Q: What is the starting design, and how does it sit on its target?

A: It is a 70-residue minibinder against a bacterial deoxycytidine triphosphate deaminase. All structures and outcomes here come from computer prediction, not from experiment.

Target sequence: MLIVGDNLKQLINQYNIVESENAFDNFSITLQLSDKIMLLSPSNPDIADIPTLYYGEEIPREYLQEKKINSTGITLPPKSCILACSHENIVMPAGYFGLLQTKGSLARLFVSLTCTDGQVEPGYKGKITFEVCNHSLFNINIKPKQKVGQLFIFKTSTKDVKLYNGKYQDAQGPTFQKPE

Starting binder: GYLPFFVETDDGGLWLVRIPYRGARSRRLSADEIRDLYRRALRRLERNGIATPNVLAQARDYFQRLLDRR

Structure prediction before any mutation:
Amino acid sequence: MLIVGDNLKQLINQYNIVESENAFDNFSITLQLSDKIMLLSPSNPDIADIPTLYYGEEIPREYLQEKKINSTGITLPPKSCILACSHENIVMPAGYFGLLQTKGSLARLFVSLTCTDGQVEPGYKGKITFEVCNHSLFNINIKPKQKVGQLFIFKTSTKDVKLYNGKYQDAQGPTFQKPE
Amino acid sequence: GYLPFFVETDDGGLWLVRIPYRGARSRRLSADEIRDLYRRALRRLERNGIATPNVLAQARDYFQRLLDRR
């Protein structure tokens, strides 16, 4: 059951799901872009061959570039992708599930906020990682504190489920794949 | 493939610059190929209206590091 309106506001306050009162949008929790981003790219452009990453295996640190962006933001060229994260920390209580979606105005620029991993499981704590991809034909600028995502809160059929305690728990910034 | 690098404009804005290259001819980029990518990067910076002295210096330093790694 989707939780909205006064019930959502009360739920946020009861469990401290998000600290910012301005995140409550009657229908959802609005998520802002943080100032932290990460680029995943090959580190050695002298190699003509494109290296392979394997699902479930450690990402070589040399492929990761962390950056902090100021209020002027970041400009992404067509067909580029970065990791980012929410400004907000989220606490998902037992009995509730979150579903992240790209805000419609950003999606209409052909920018996705997720690679279809918008689930926020009961028990998750931390910032929400974004996989920001510019599918447009344009340079796209995004800035910290812009409202980029909506988190919908659903009541699960029971509270009696195993809480999330996975490898991305307590994220304080964007996170790449961690090994099994 | 693409050659990605960051430049920071004078107002503090961050730009991800991506230069396409056709790297199927060898496993390593030659010095001449790196210099060609540098010239293409300069044109892209100019077309995007961000080819200030500061940004050009950042691009020069990045491509010089690529040449030094050979």

The binder's second strand pairs with the target's backbone at Gly73 and Thr75. Binder residues Phe6, Leu14 and Leu16 cover a largely nonpolar patch that includes the target's Ile37, Leu39, Ile69, Ile74 and Pro77, while binder Leu29 and Leu66 rest against Pro45 in a target loop.

Q: What does Y2Q do in the first round?

A: Predicted binding is about the same, so the change is not kept. Neither tyrosine nor glutamine at this first-strand position holds a steady contact with the target.

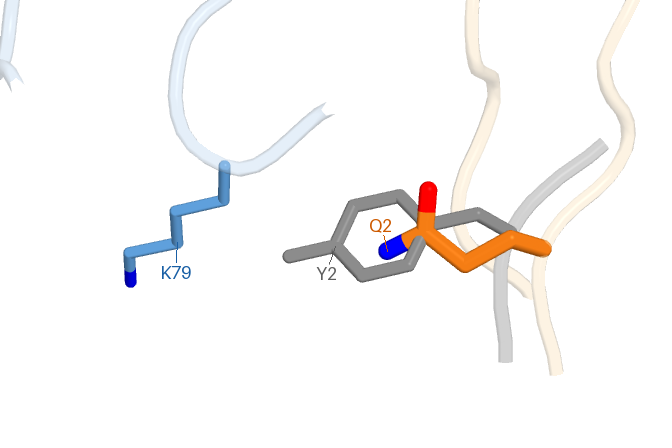
Y2Q near the target's Lys79, with the old side chain gray, the new one orange and target residues blue. Here and below, any dashes link polar atoms that lie close in one sampled model; the discussion ignores those that don't recur across predictions.

Q: And R18M?

A: It is predicted to boost binding, giving a new best design so far. On the second strand, arginine lies against the target's Pro77 and Ser80 and hydrogen-bonds to the backbone of Pro78 and Lys79. Methionine keeps only the packing, which suggests an uncharged, nonpolar chain suits this spot beside a lysine.

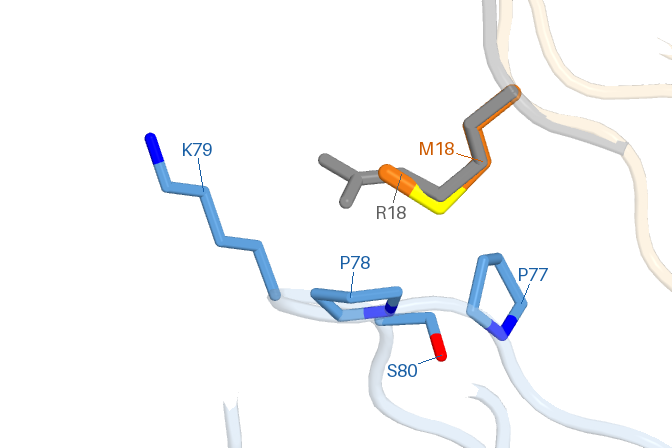
R18M with the target's Pro77, Pro78, Lys79 and Ser80.

Q: How does D11A/L16F/A24P/L66V fare?

A: That design is expected to be a much weaker binder and is dropped. The binder's Phe16 keeps its strand pairing but leaves the target's Leu39 for Ser80 and Ile82, and Ala11 shifts a backbone bond from target Thr72 to Asn70. Binder Phe6 also loses target Ile37. The bulkier ring may fit poorly, but no single change can be blamed.

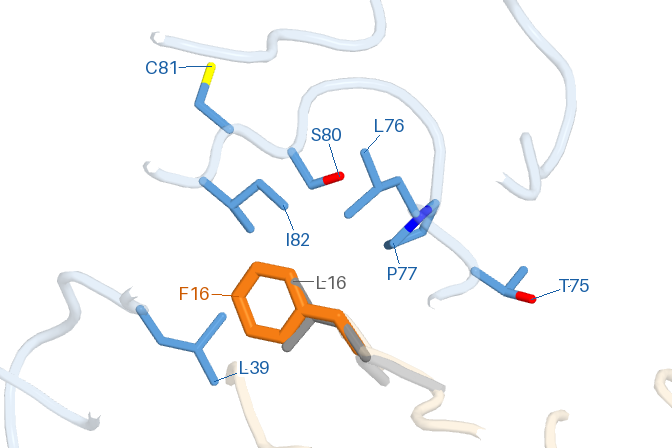
L16F with the target's Leu39, Thr75, Pro77, Ser80 and Ile82.

Q: What about R69N?

A: It makes little difference to predicted binding and is not adopted. The second helix gives up a salt bridge to the target's Asp46, so that bridge appears dispensable.

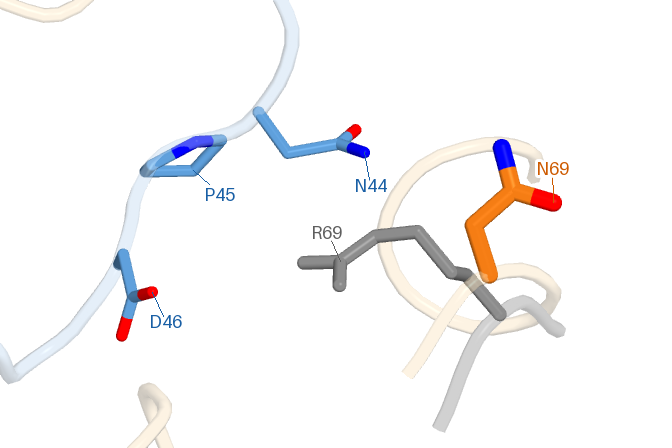
R69N with the target's Asn44, Pro45 and Asp46.

Q: What happens with L3M/F6P/D11N/Y21F?

A: The set is predicted to diminish binding sharply and is discarded. No reliable bound arrangement emerges, so new contacts cannot be read. Proline at binder position 6 is a plausible cause, since it removes the ring from the nonpolar patch and lacks the backbone NH that strands use for pairing.

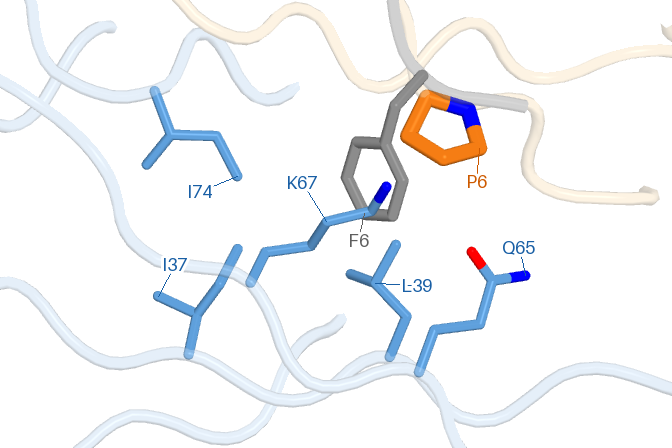
F6P with the target's Ile37, Leu39, Gln65, Lys67 and Ile74.

Q: And F6N/G13L/L66I/R69Y?

A: A far weaker binder is expected, and it is set aside. Binder Asn6 hydrogen-bonds to the target's Gln65 but no longer covers Ile37, Leu39 or Lys67. Binder Leu13 gains packing along target Thr72 to Ile74, while the neighboring turn loses backbone bonds. Losing the ring probably hurts, though it is not isolated.

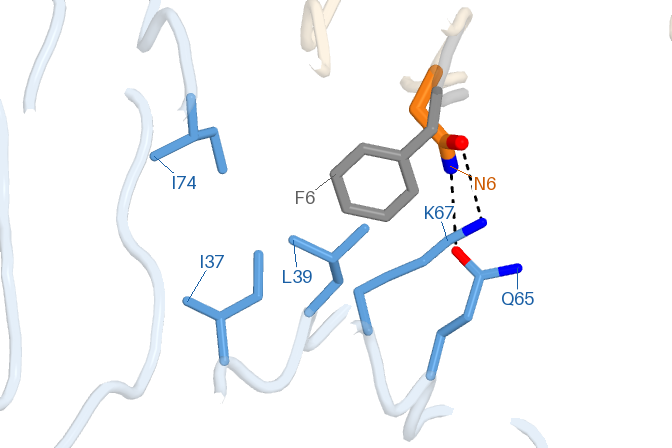
F6N with the target's Ile37, Leu39, Gln65, Lys67 and Ile74.

Q: What does D11Y/R28E give?

A: The pair is predicted to diminish binding and is left behind. In the binder's loops, Tyr11 only grazes the target's Thr72, where aspartate packed and made a backbone bond. Glu28 gains a backbone bond to target Asp46 but brings like charges together. Either could be responsible.

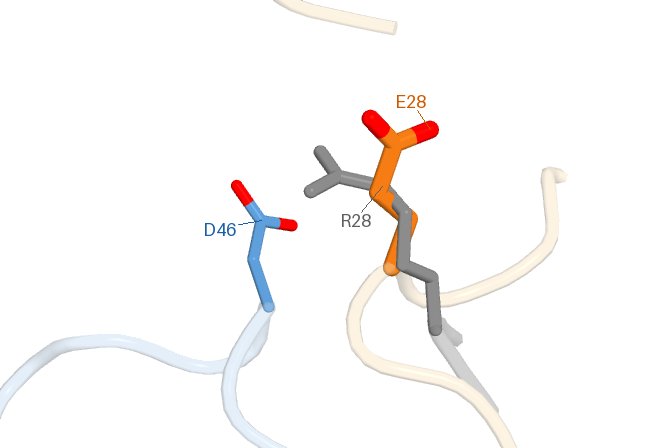
R28E with the target's Asp46.

Q: How about F6H/R25S?

A: This is expected to be a weaker binder, so neither change stays. Binder His6 still touches the target's Leu39 and Lys67, hydrogen-bonding to the latter, but loses Ile37 and Gln65. Binder Ser25 adds a backbone bond to target Ala48. A smaller, more polar ring seems only a partial substitute for phenylalanine.

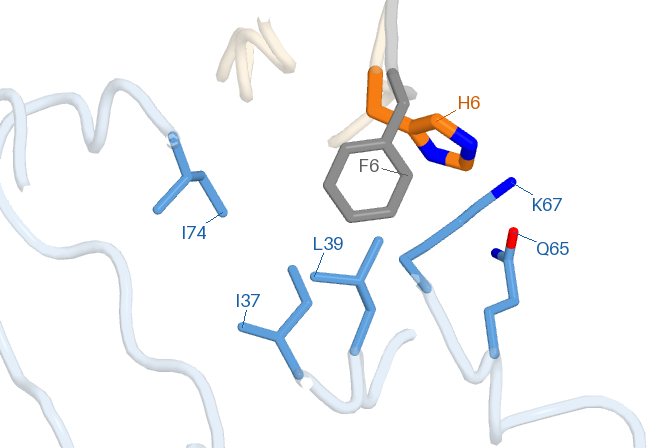
F6H with the target's Ile37, Leu39, Gln65, Lys67 and Ile74.

Q: And F6D/W15T?

A: Together they are predicted to diminish binding greatly and are dropped. The complex cannot be modelled with confidence. Aspartate would put a charge on the nonpolar patch, and threonine offers the target's Thr75 less surface than tryptophan, so both may contribute.

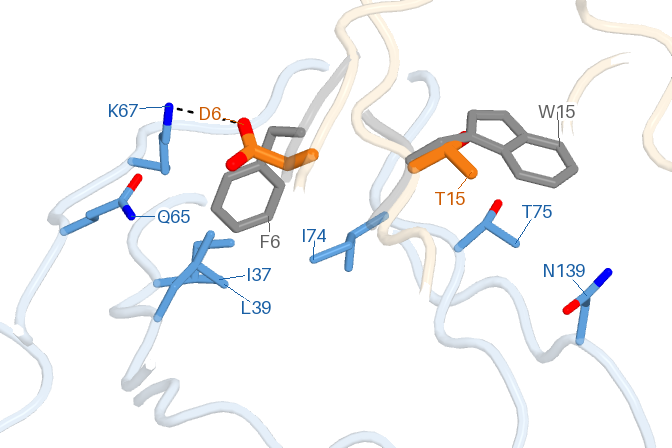
F6D/W15T with target residues including Ile37, Leu39, Lys67 and Thr75.

Q: What comes of G23K/S26G?

A: The result is expected to be a stronger binder and becomes the best design so far. Binder Lys23 reaches the target's Ile50, where glycine had no steady contact, and Gly26 brushes target Asp49, where serine brushed Ala48. Lysine may suit this acidic loop, but the two changes share the credit.

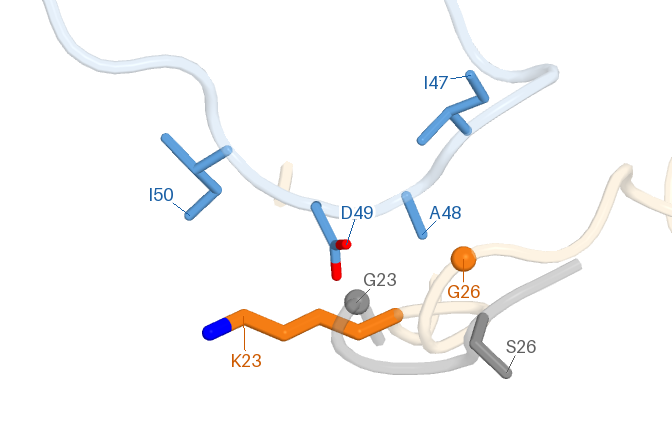
G23K/S26G with the target's Ile47, Ala48, Asp49 and Ile50.

Q: What about D11E/R27I/L29Y/R69Y?

A: These are predicted to diminish binding and are not kept. Binder Tyr29 loses leucine's contact with the target's Pro45, although Tyr69 now touches that proline. Binder Glu11 makes backbone bonds to target Asn70 and Thr72 but stops packing on Thr72. The lost packing may matter, though the cause is unresolved.

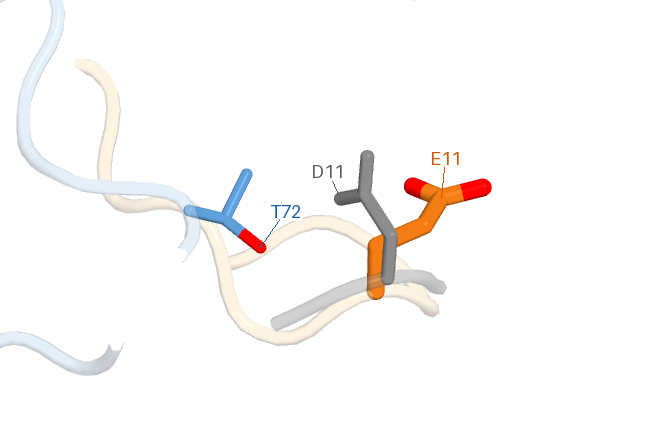
D11E with the target's Thr72.

Q: And L14N alone?

A: It is expected to make a much weaker binder, so leucine stays. Asparagine preserves the strand pairing and adds a bond to the target's Gly73 backbone, but loses Lys67, and binder Phe6 slips off target Ile37 and Gln65. A polar amide apparently cannot replace leucine against the target's Ile69 and Ile74.

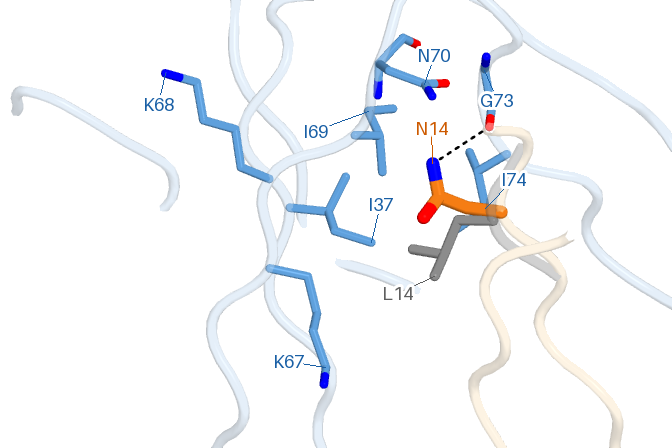
L14N with target residues including Lys67, Ile69, Gly73 and Ile74.

Q: What does L66V do by itself?

A: Predicted binding is essentially unchanged, and the best design so far stands. Both side chains reach the target's Pro45 from the second helix, so the smaller one seems sufficient.

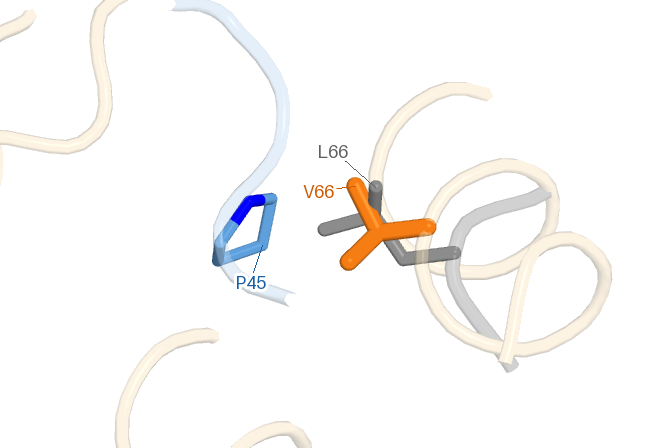
L66V with the target's Pro45.

Q: How does P4E/Y38E/L66V/R69A fare?

A: The combination is predicted to boost binding, and all of it carries forward. On the first strand, Glu4 keeps proline's packing on the target's Leu39 and adds a hydrogen bond to Ser41. Binder Glu38, Val66 and Ala69 make little or no contact, while Lys23 gains a hold on target Ala48. Glu4 is a plausible contributor, but is not isolated.

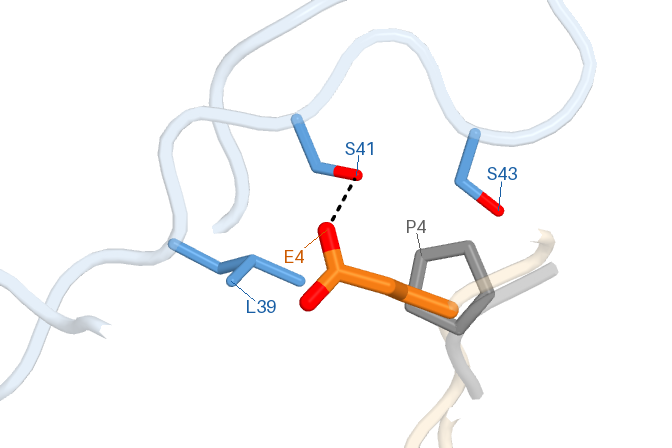
P4E with the target's Leu39, Ser41 and Ser43.

Q: And R65E?

A: Binding is predicted to stay about level, so it is not kept. Neither residue at this second-helix position steadily touches the target. Elsewhere, binder Lys23 trades a salt bridge with target Asp49 for a bond to the Ile47 backbone.

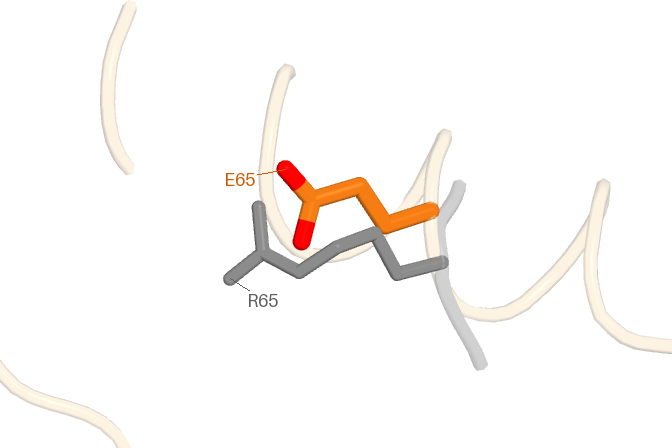
R65E, with no target residue close enough to be drawn.

Q: What happens with L16E?

A: A much weaker binder is expected, and leucine remains. Glutamate keeps the backbone pairing with the target's Thr75 and hydrogen-bonds to Ser80, but loses Leu39. Phenylalanine here lost that contact too, which suggests the site needs leucine's shape as well as its nonpolar character.

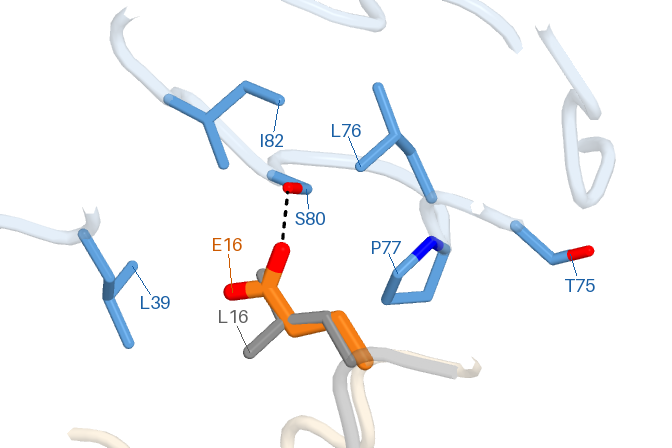
L16E with the target's Leu39, Thr75, Pro77 and Ser80.

Q: What about L3A?

A: It is predicted to boost binding, making this the best design so far. Leucine on the first strand only skims the target's Ile47, whereas alanine packs against Pro45. Binder Tyr21 also gains packing and a hydrogen bond there, and Lys23 moves from target Asp49 to the Ile47 backbone. The smaller side chain probably lets the target loop settle closer.

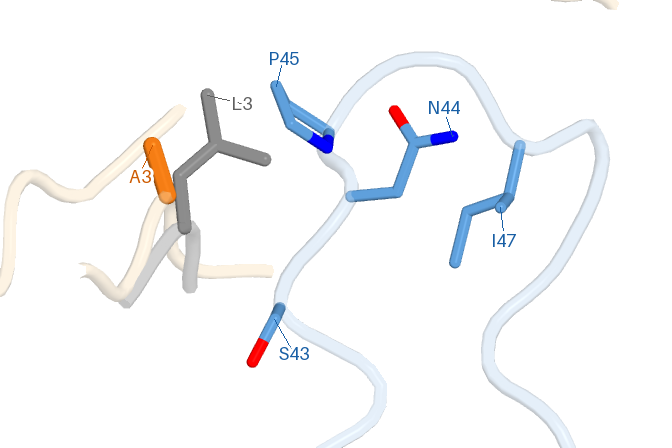
L3A with the target's Ser43, Asn44, Pro45 and Ile47.

Q: And E4P/K23G?

A: Restoring these starting residues is predicted to diminish binding steeply, so both changes are rejected. Binder Pro4 loses the bond to the target's Ser41 and scarcely meets Leu39, while Gly23 lets go of target Ile47 and Ala48. Binder Leu29 and Leu37 also leave target Pro45. The pair evidently matters, though their shares are unknown.

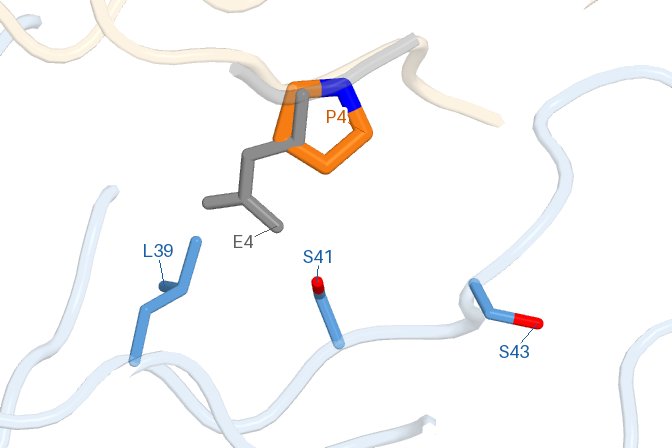
E4P with the target's Leu39, Ser41 and Ser43.

Q: Which design is best overall?

A: The one from the L3A round, carrying L3A/P4E/R18M/G23K/S26G/Y38E/L66V/R69A. Its interface is confidently modelled, and it is expected to be a far stronger binder than the starting design.

Final binder: GYAEFFVETDDGGLWLVMIPYRKARGRRLSADEIRDLERRALRRLERNGIATPNVLAQARDYFQRVLDAR

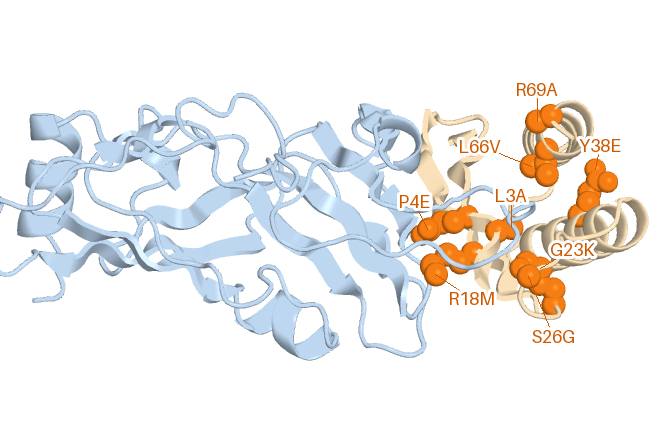
The final complex, with the target pale blue, the binder pale orange and side chains that differ from the start as orange spheres.

Q: What does this target want from a binder?

A: The predictions favor a strand paired with the target's Gly73 and Thr75, supported by nonpolar side chains: leucine at binder positions 14 and 16, methionine at 18 and, judging from combined changes, phenylalanine at 6. Around the target's Pro45 loop, they favor a small residue at binder position 3, with leucine or valine tolerated at 66. At the edges, binder Glu4 reaching target Ser41 and Lys23 reaching the Ile47 and Ala48 backbone are favored together.

Binder positions 2, 65 and 69 appear tolerant. The main thing to avoid is a polar or charged side chain at binder positions 6, 14 or 16, where even designs that gain a hydrogen bond are predicted to bind more weakly.